Researcher: The target is a DUF2229 domain-containing protein from Treponema.

Target sequence: MNFVFINPVSKNMYDKRELNNFISAKGFEIVECKTDWIKKVINKYKQRVLSANKTVIDMRCPPAVQLVKNSFPKLDVRYPSIEPILIHCAKEISQNYADKGKIFITTPCESLAEYGNALNLQNTIFITWNDFAKKIGCGLKKTILSESPIPPGFFSPLKVKTKSITGSEEIQNFFEKEDVSGYKLIEMLYCKNGCNNGDGVL

Starting nanobody, numbered sequentially: QVQLQESGGGLVQAGGSLRLSCAASAARDSIYSMGWYRQAPGKERAAAAAATRRGRTYAADSVKGRFTISRDNAKNTVYLQMNSLKPEDTAVYYCAALVLGEDFSRYWGQGTQVTVSS

Co-folded model of the target and the binder:
């Protein structure tokens, strides 16, 4: 049995019924996580912000985190051990289905797919949506999203002073020119305006 | 079935360098990702570095700045340049490849021992 998790960006690019019917006809069962990982991840950041004497860095976007660590290795911030939302969901799905068949976790970008594959989850493969769709011959009409289903401003519910940055150049410029100590949390997404512009969905 | 042929392991003093190589017997465009995992005594196998066919790379925090992965897609070969080696880098290093066959399968090499003496 083959299982597939369709990331929120890719799911929103298609008519839901057409996508579900096509995936099923190809012999895949669509799986979802049951846990509200958005709420749980926000709460994990709340605890880190409350306990930290330093600015906390959003860890949800691995390529953004890597950019900052490489370009600013002496930055005095906290990088909490909080995995991306998709990774939490993938671990739950793997736990529930790995003994029942092969699991495909689709991602909006290749960096997140490679991050997930490095975990070596049992019977689980991470692959960008575009590569998965190409492999199974998906010819359904794809609507390019002008906005991410998880837009910038993810941490607004925390009601702490945050900076929200999207785009690799914008991230670089911010950390070159600005004092991070005025913020409790820095939200960062590598792709300009969000994951709807990821290299695995465009 | 895909076969992975590893080379370049051995014994080296701390501060030294080694270069690992792994070639895959697969159709040129069928390999999605290739990389290196390592397993130290008493520990779980963990990713060290990987590269996708489009050149995206991953490296574990413990090896960043010291290990460099490169990939020759024409030869289905991945290289791991390991510099400034430390005793804690001592492990069996396994080549792995994700292959876009009918099954989307991960394949493993037999492993090569890297031993870093103090």
């Amino acid at each position: 049995m083959n299982f597939v998790f369709i990331n929120p960006v890719s799911k929103n690019m298609y008519d839901k019924r057409e996508l579900n019917n096509f995936i099923s006809a190809k012999g895949f069962e669509i799986v979802e996580c049951k846990t509200d990982w958005i709420k749980k991840v926000i709460n994990k950041y709340k605890q880190r912000v409350l306990s930290a004497n330093k600015t906390v860095i959003d860890m949800r976007c691995p390529p953004a985190v890597q950019l900052v660590k490489n370009s600013f290795p002496k930055l005095d911030v906290r990088y909490p051990s909080i995995e991306p939302i998709l990774i939490h969901c993938a671990k739950e799905i793997s736990q529930n289905y790995a003994d029942k068949g092969k699991i495909f976790i689709t991602t909006p970008c290749e960096s997140l797919a490679e991050y997930g594959n490095a975990l070596n989850l049992q019977n689980t493969i991470f692959i960008t949506w575009n590569d998965f769709a190409k492999k199974i011959g998906c010819g359904l009409k794809k609507t390019i999203l002008s906005e991410s289903p998880i837009p910038p401003g993810f941490f607004s519910p925390l009601k702490v002073k945050t900076k929200s940055i999207t785009g690799s150049e914008e991230i670089q410029n911010f950390f070159e020119k600005e004092d991070v100590s005025g913020y409790k949390l820095i939200e960062m997404l590598y792709c300009k305006n969000g994951c709807n512009n990821g290299d695995g969905v465009l | 079935q895909v076969q992975l042929q590893e080379s370049g392991g051995g014994l080296v003093q701390a501060g030294g360098s080694l270069r690992l190589s792994c070639a895959a017997s697969a159709a040129r465009d069928s390999i999605y990702s290739m990389g290196w995992y390592r397993q130290a005594p008493g520990k779980e196998r963990a990713a060290a570095a990987a590269a996708t066919r489009r050149g995206r790379t991953y490296a574990a925090d413990s090896v960043k700045g010291r290990f460099t992965i490169s990939r020759d897609n024409a030869k289905n070969t991945v290289y791991l340049q390991m510099n400034s080696l430390k005793p804690e880098d001592t492990a069996v290093y396994y080549c792995a490849a994700l292959v876009l066959g009918e099954d989307f399968s991960r394949y493993w090499g037999q492993g090569t021992q890297v031993t870093v003496s103090s």

The effects discussed come from computed structures and may differ from real binding.

Are Thr52Ser and Arg54Gly, in the binder's CDR2, tolerated without loss of affinity?

Modeller: Yes, predicted affinity even improves, so this becomes the parent. Ser52 keeps the hydrogen bond to target Glu110, while Gly54 gives up salt bridges to target Glu110 and Asp131. Smaller side chains may let the loop settle, but the contacts don't explain the gain.

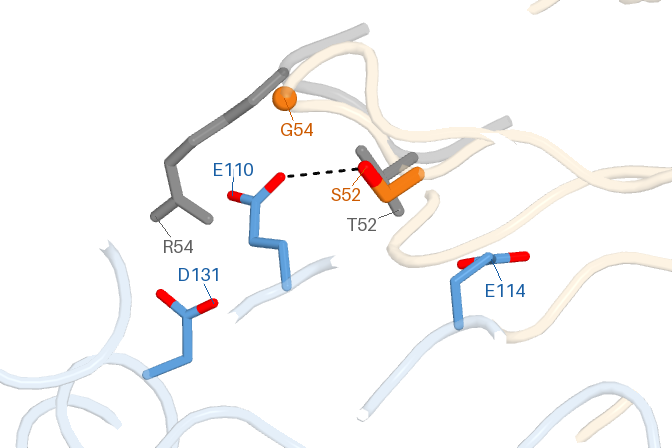
Thr52Ser and Arg54Gly beside target Glu110, Glu114 and Asp131, with old side chains gray, new ones orange and target residues blue. In every panel, a dashed line is a polar contact in that particular model; the text goes by what most predictions agree on, which may be fewer bonds.

Researcher: Is Tyr32His with Thr57Val and Asp103Gly an upgrade over the parent?

Modeller: No, it's a large predicted downgrade, with no reliable binding pose. In the parent, CDR1's Tyr32 lies against target Ile127 and hydrogen-bonds to Asp131 and the Thr128 backbone. Shorter histidine may not manage that, though either other substitution could contribute.

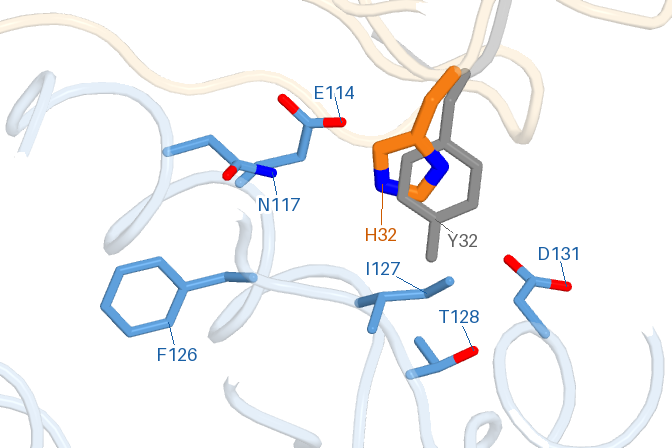
Tyr32His near target Ile127, Thr128 and Asp131.

Researcher: True or false: Ser33Asn, Leu98Ile and Glu102Gly together strengthen binding.

Modeller: False; predicted binding gets weaker. Asn33 still hydrogen-bonds to target Glu114, and CDR3's Ile98 reaches target Asn117 as well as Ile125. Gly102 loses only a faint touch on target Lys135 but could loosen CDR3. No single culprit emerges.

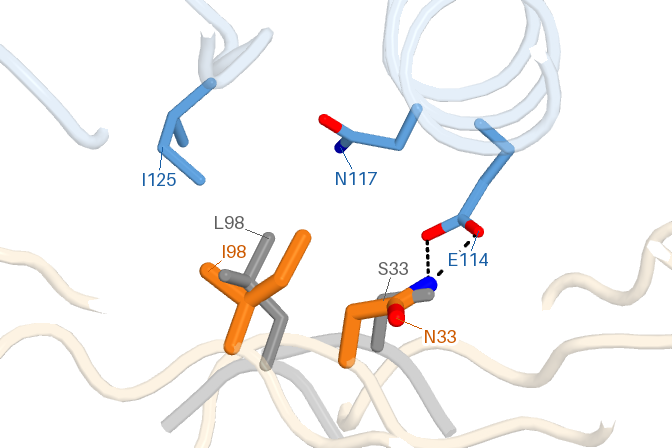
Leu98Ile and Ser33Asn with target Glu114, Asn117 and Ile125.

Researcher: Would Arg53Ser, Gly54Arg and Phe104Met be a step backward?

Modeller: No, the prediction is more like standing still, so the parent stays. Position 53 loses its salt bridge to target Asp131, but the restored Arg54 supplies one, perhaps compensating. In CDR3, Met104 keeps contact with the target's own Phe104 and Lys135 while losing Ile125 and Ile127.

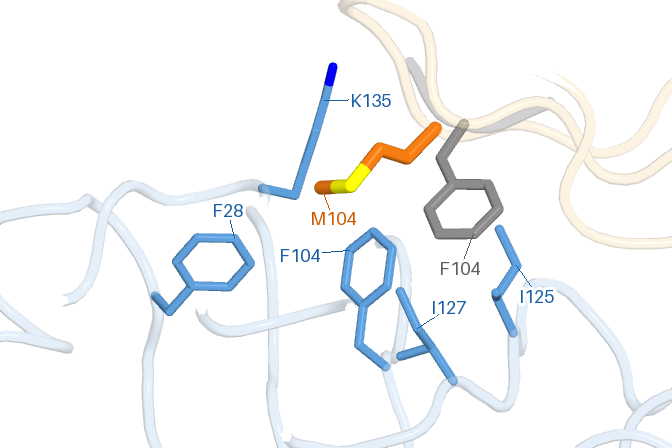
Binder Phe104Met facing target Phe104, Ile125, Ile127 and Lys135.

Researcher: How would Glu102Arg with Phe104Ile change the interaction?

Modeller: They are expected to weaken it. Ile104 keeps most of phenylalanine's hydrophobic contacts but misses target Ile127. Arg102, like the glutamate, only grazes target Lys135, yet puts positive charge near that lysine, which may be unfavorable.

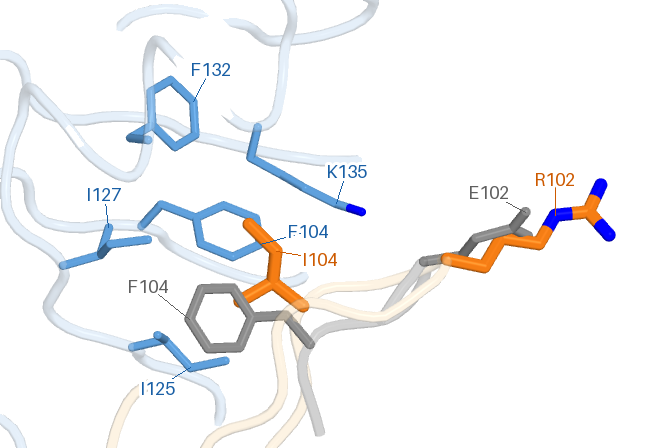
Phe104Ile and Glu102Arg near target Phe104, Ile125, Ile127 and Lys135.

Researcher: Does the binder tolerate Tyr32Met, Ala51Asn and Arg56His?

Modeller: No, predicted affinity falls sharply, and the pose becomes uncertain. Methionine lacks Tyr32's ring and hydroxyl, histidine is unlikely to match Arg56's salt bridge to target Asp199, and Asn51 adds bulk where alanine skimmed target Glu114. Their effects can't be separated.

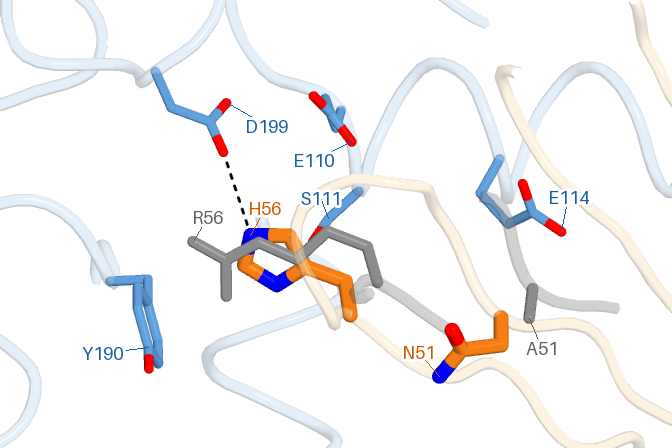
Arg56His and Ala51Asn near target Glu110, Glu114 and Asp199.

Researcher: Is Tyr32Ser with Arg53His and Arg56Ala an upgrade?

Modeller: No, it's a predicted downgrade. Ser32 loses the tyrosine's packing and hydrogen bonds. His53 and Ala56 drop the salt bridges to target Asp131 and Asp199, although Ala56 still rests on target Glu110 and Ser111. Every mutant lacking Tyr32 has fared worse, suggesting it matters, though it never changes alone.

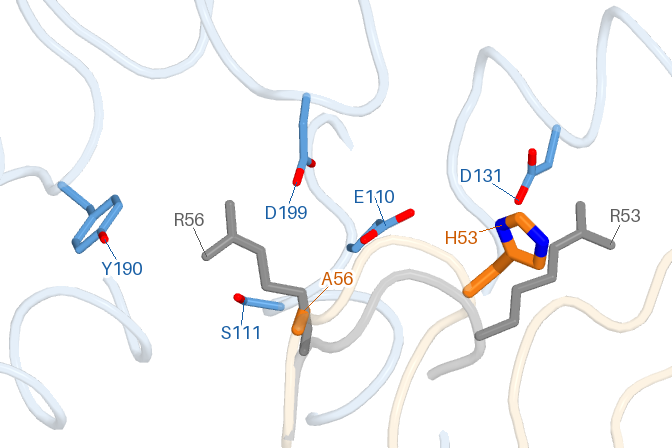
Arg56Ala and Arg53His with target Glu110, Ser111, Asp131 and Asp199.

Researcher: True or false: Leu98Ile alone strengthens binding.

Modeller: False; predicted binding is essentially unchanged, and Leu98 stays. Isoleucine again adds target Asn117 to the Ile125 contact, while binder Arg56 slips off target Ser111. Either hydrophobic isomer seems to fit.

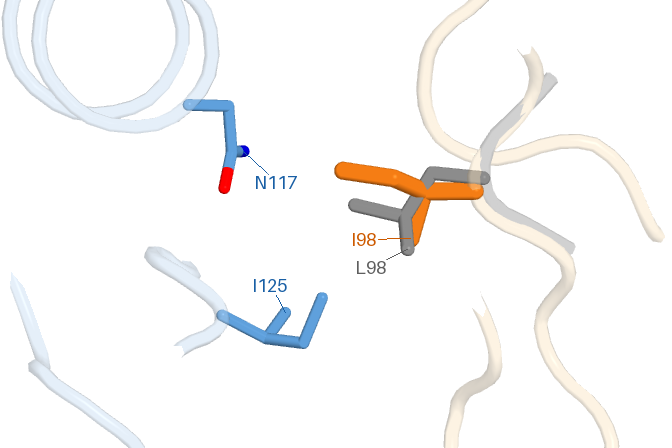
Leu98Ile beside target Asn117 and Ile125.

Researcher: Would Ser52Thr with Arg106Tyr set the binder back?

Modeller: Yes, predicted binding worsens greatly, leaving no dependable pose. Threonine was accommodated in the starting design, so suspicion falls on CDR3's Tyr106. Its rigid ring may not fit where arginine hydrogen-bonds to target Asn120 and the Asn117 backbone.

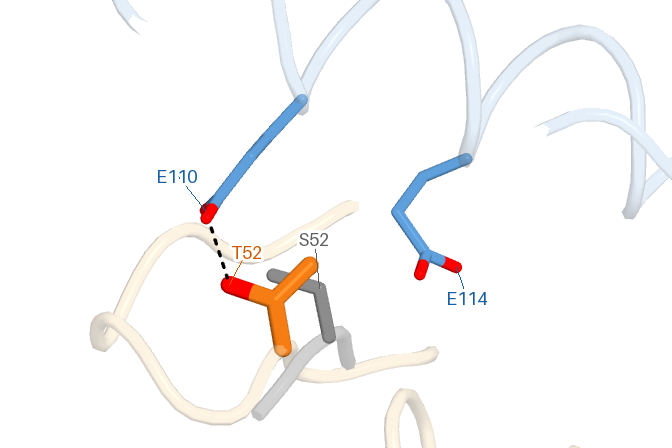
Ser52Thr beside target Glu110 and Glu114.

Researcher: What would Arg53Lys and Tyr58Trp do to the interaction?

Modeller: They would weaken it greatly, by prediction. Lys53 keeps the charge but loses the salt bridge to target Asp131, with no Arg54 to cover. Trp58 meets target Tyr115 and Ala118 as tyrosine did, though its larger ring might fit less comfortably.

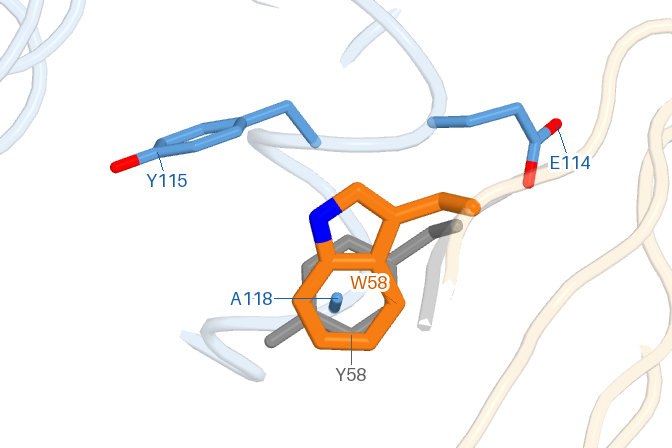
Tyr58Trp with target Glu114, Tyr115 and Ala118.

Researcher: Are Phe104Ile and Ser105Asp tolerated together?

Modeller: Yes, with predicted affinity about unchanged, and the parent stays. Asp105 turns serine's glancing contact with target Lys102 into a salt bridge. Meanwhile Ile104 misses target Ile127, and binder Asp103 loses its backbone hydrogen bond to that lysine.

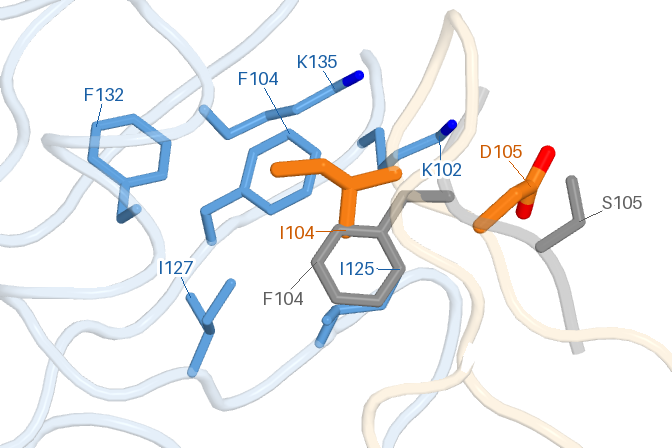
Phe104Ile and Ser105Asp with target Lys102, Phe104, Ile125 and Ile127.

Researcher: Is Ser105Asp by itself an upgrade?

Modeller: No, it's a sideways move in the prediction and isn't kept. The salt bridge to target Lys102 forms again. Pairing charges costs them contact with water, which may cancel the benefit.

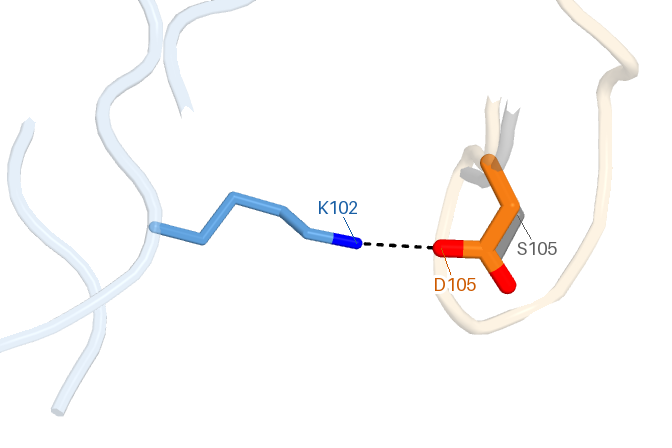
Ser105Asp beside target Lys102.

Researcher: True or false: Arg56Val, Phe104Ile and Ser105Asp together strengthen binding.

Modeller: True, predicted binding improves, and this becomes the parent. Val56 gives up the salt bridge to target Asp199 but stays against Glu110 and Ser111. Ile104 trades target Ile127 for Phe132, and Asp105 pairs with target Lys102. Those two substitutions were neutral without Val56, so valine appears to make the difference in this combination, perhaps by packing compactly where arginine was long and flexible.

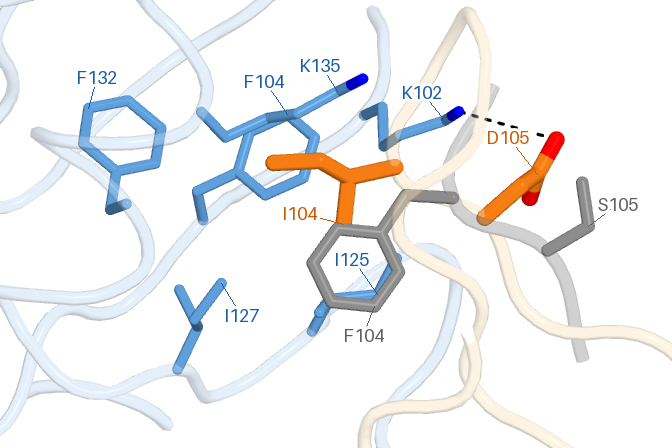
Phe104Ile and Ser105Asp with target Lys102, Phe104, Ile125 and Phe132.

Researcher: Would Gly54Asn with Arg106Leu be a step backward?

Modeller: No, predicted binding holds level, and neither is kept. Asn54 gains a hydrogen bond to target Glu110. Leu106 loses those to target Asn117 and Asn120 and only brushes Ile125. The effects may offset, or arginine's bonds may matter little.

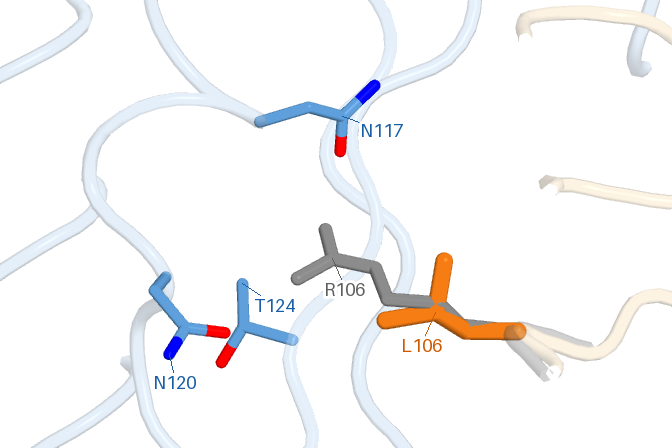
Arg106Leu near target Asn117, Asn120 and Thr124.

Researcher: How would Leu98Ile change the interaction in the current parent?

Modeller: It is predicted to strengthen it, and it is kept. Ile98 again contacts target Asn117 and Ile125, while binder Arg106 loses hydrogen bonds to the Asn117 and Asn120 side chains. The same substitution was neutral earlier, so its value seems to depend on the surrounding residues, in a way the contacts don't explain.

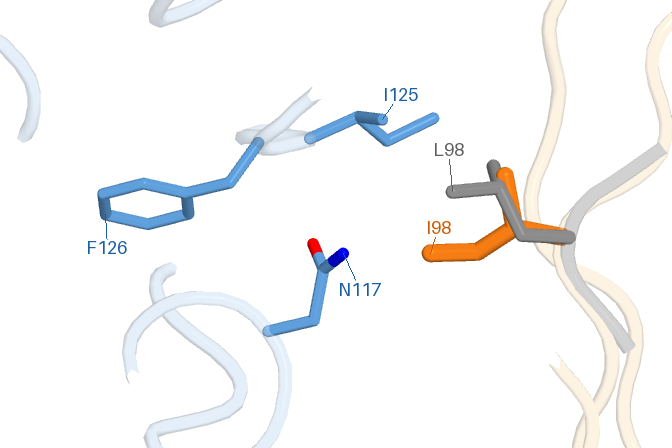
Leu98Ile with target Asn117, Ile125 and Phe126.

Researcher: Which design comes out best overall?

Modeller: That last mutant, carrying Thr52Ser, Arg54Gly, Arg56Val, Leu98Ile, Phe104Ile and Ser105Asp. It is predicted to bind far better than the start, with a confidently modelled interface.

Final sequence: QVQLQESGGGLVQAGGSLRLSCAASAARDSIYSMGWYRQAPGKERAAAAAASRGGVTYAADSVKGRFTISRDNAKNTVYLQMNSLKPEDTAVYYCAAIVLGEDIDRYWGQGTQVTVSS

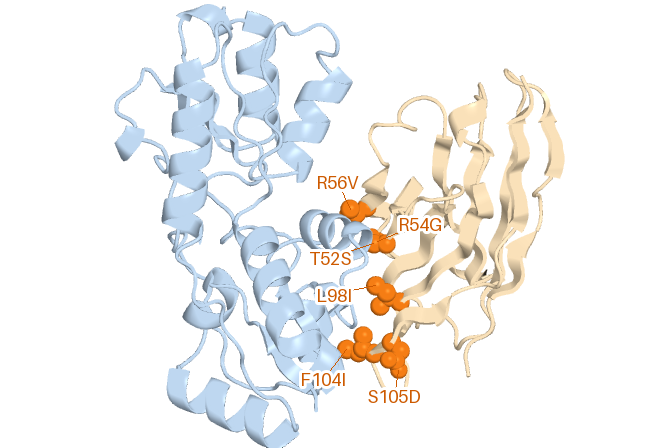
The final complex, with the target pale blue, the binder pale orange and side chains that differ from the start as orange spheres.

Researcher: What does this target want from a binder?

Modeller: Along the target's helical stretch from Glu110 to Ala118, the predictions favor small hydrogen-bonding side chains at binder positions 33 and 52, a compact valine at 56, and tyrosines at 37 and 58. Against the target's strands, they favor isoleucines at 98 and 104 on Ile125, and Tyr32 on Ile127 and Thr128. Binder Arg53, Asp61 and Asp105 pair with target Asp131, Lys69 and Lys102, respectively.

Extra salt bridges are not automatically rewarded, since two improvements removed some. The predictions argue against replacing Tyr32, changing Glu102, leaving target Asp131 without an arginine partner, or placing tyrosine at 106 or tryptophan at 58, though each warning comes from mutants with several substitutions.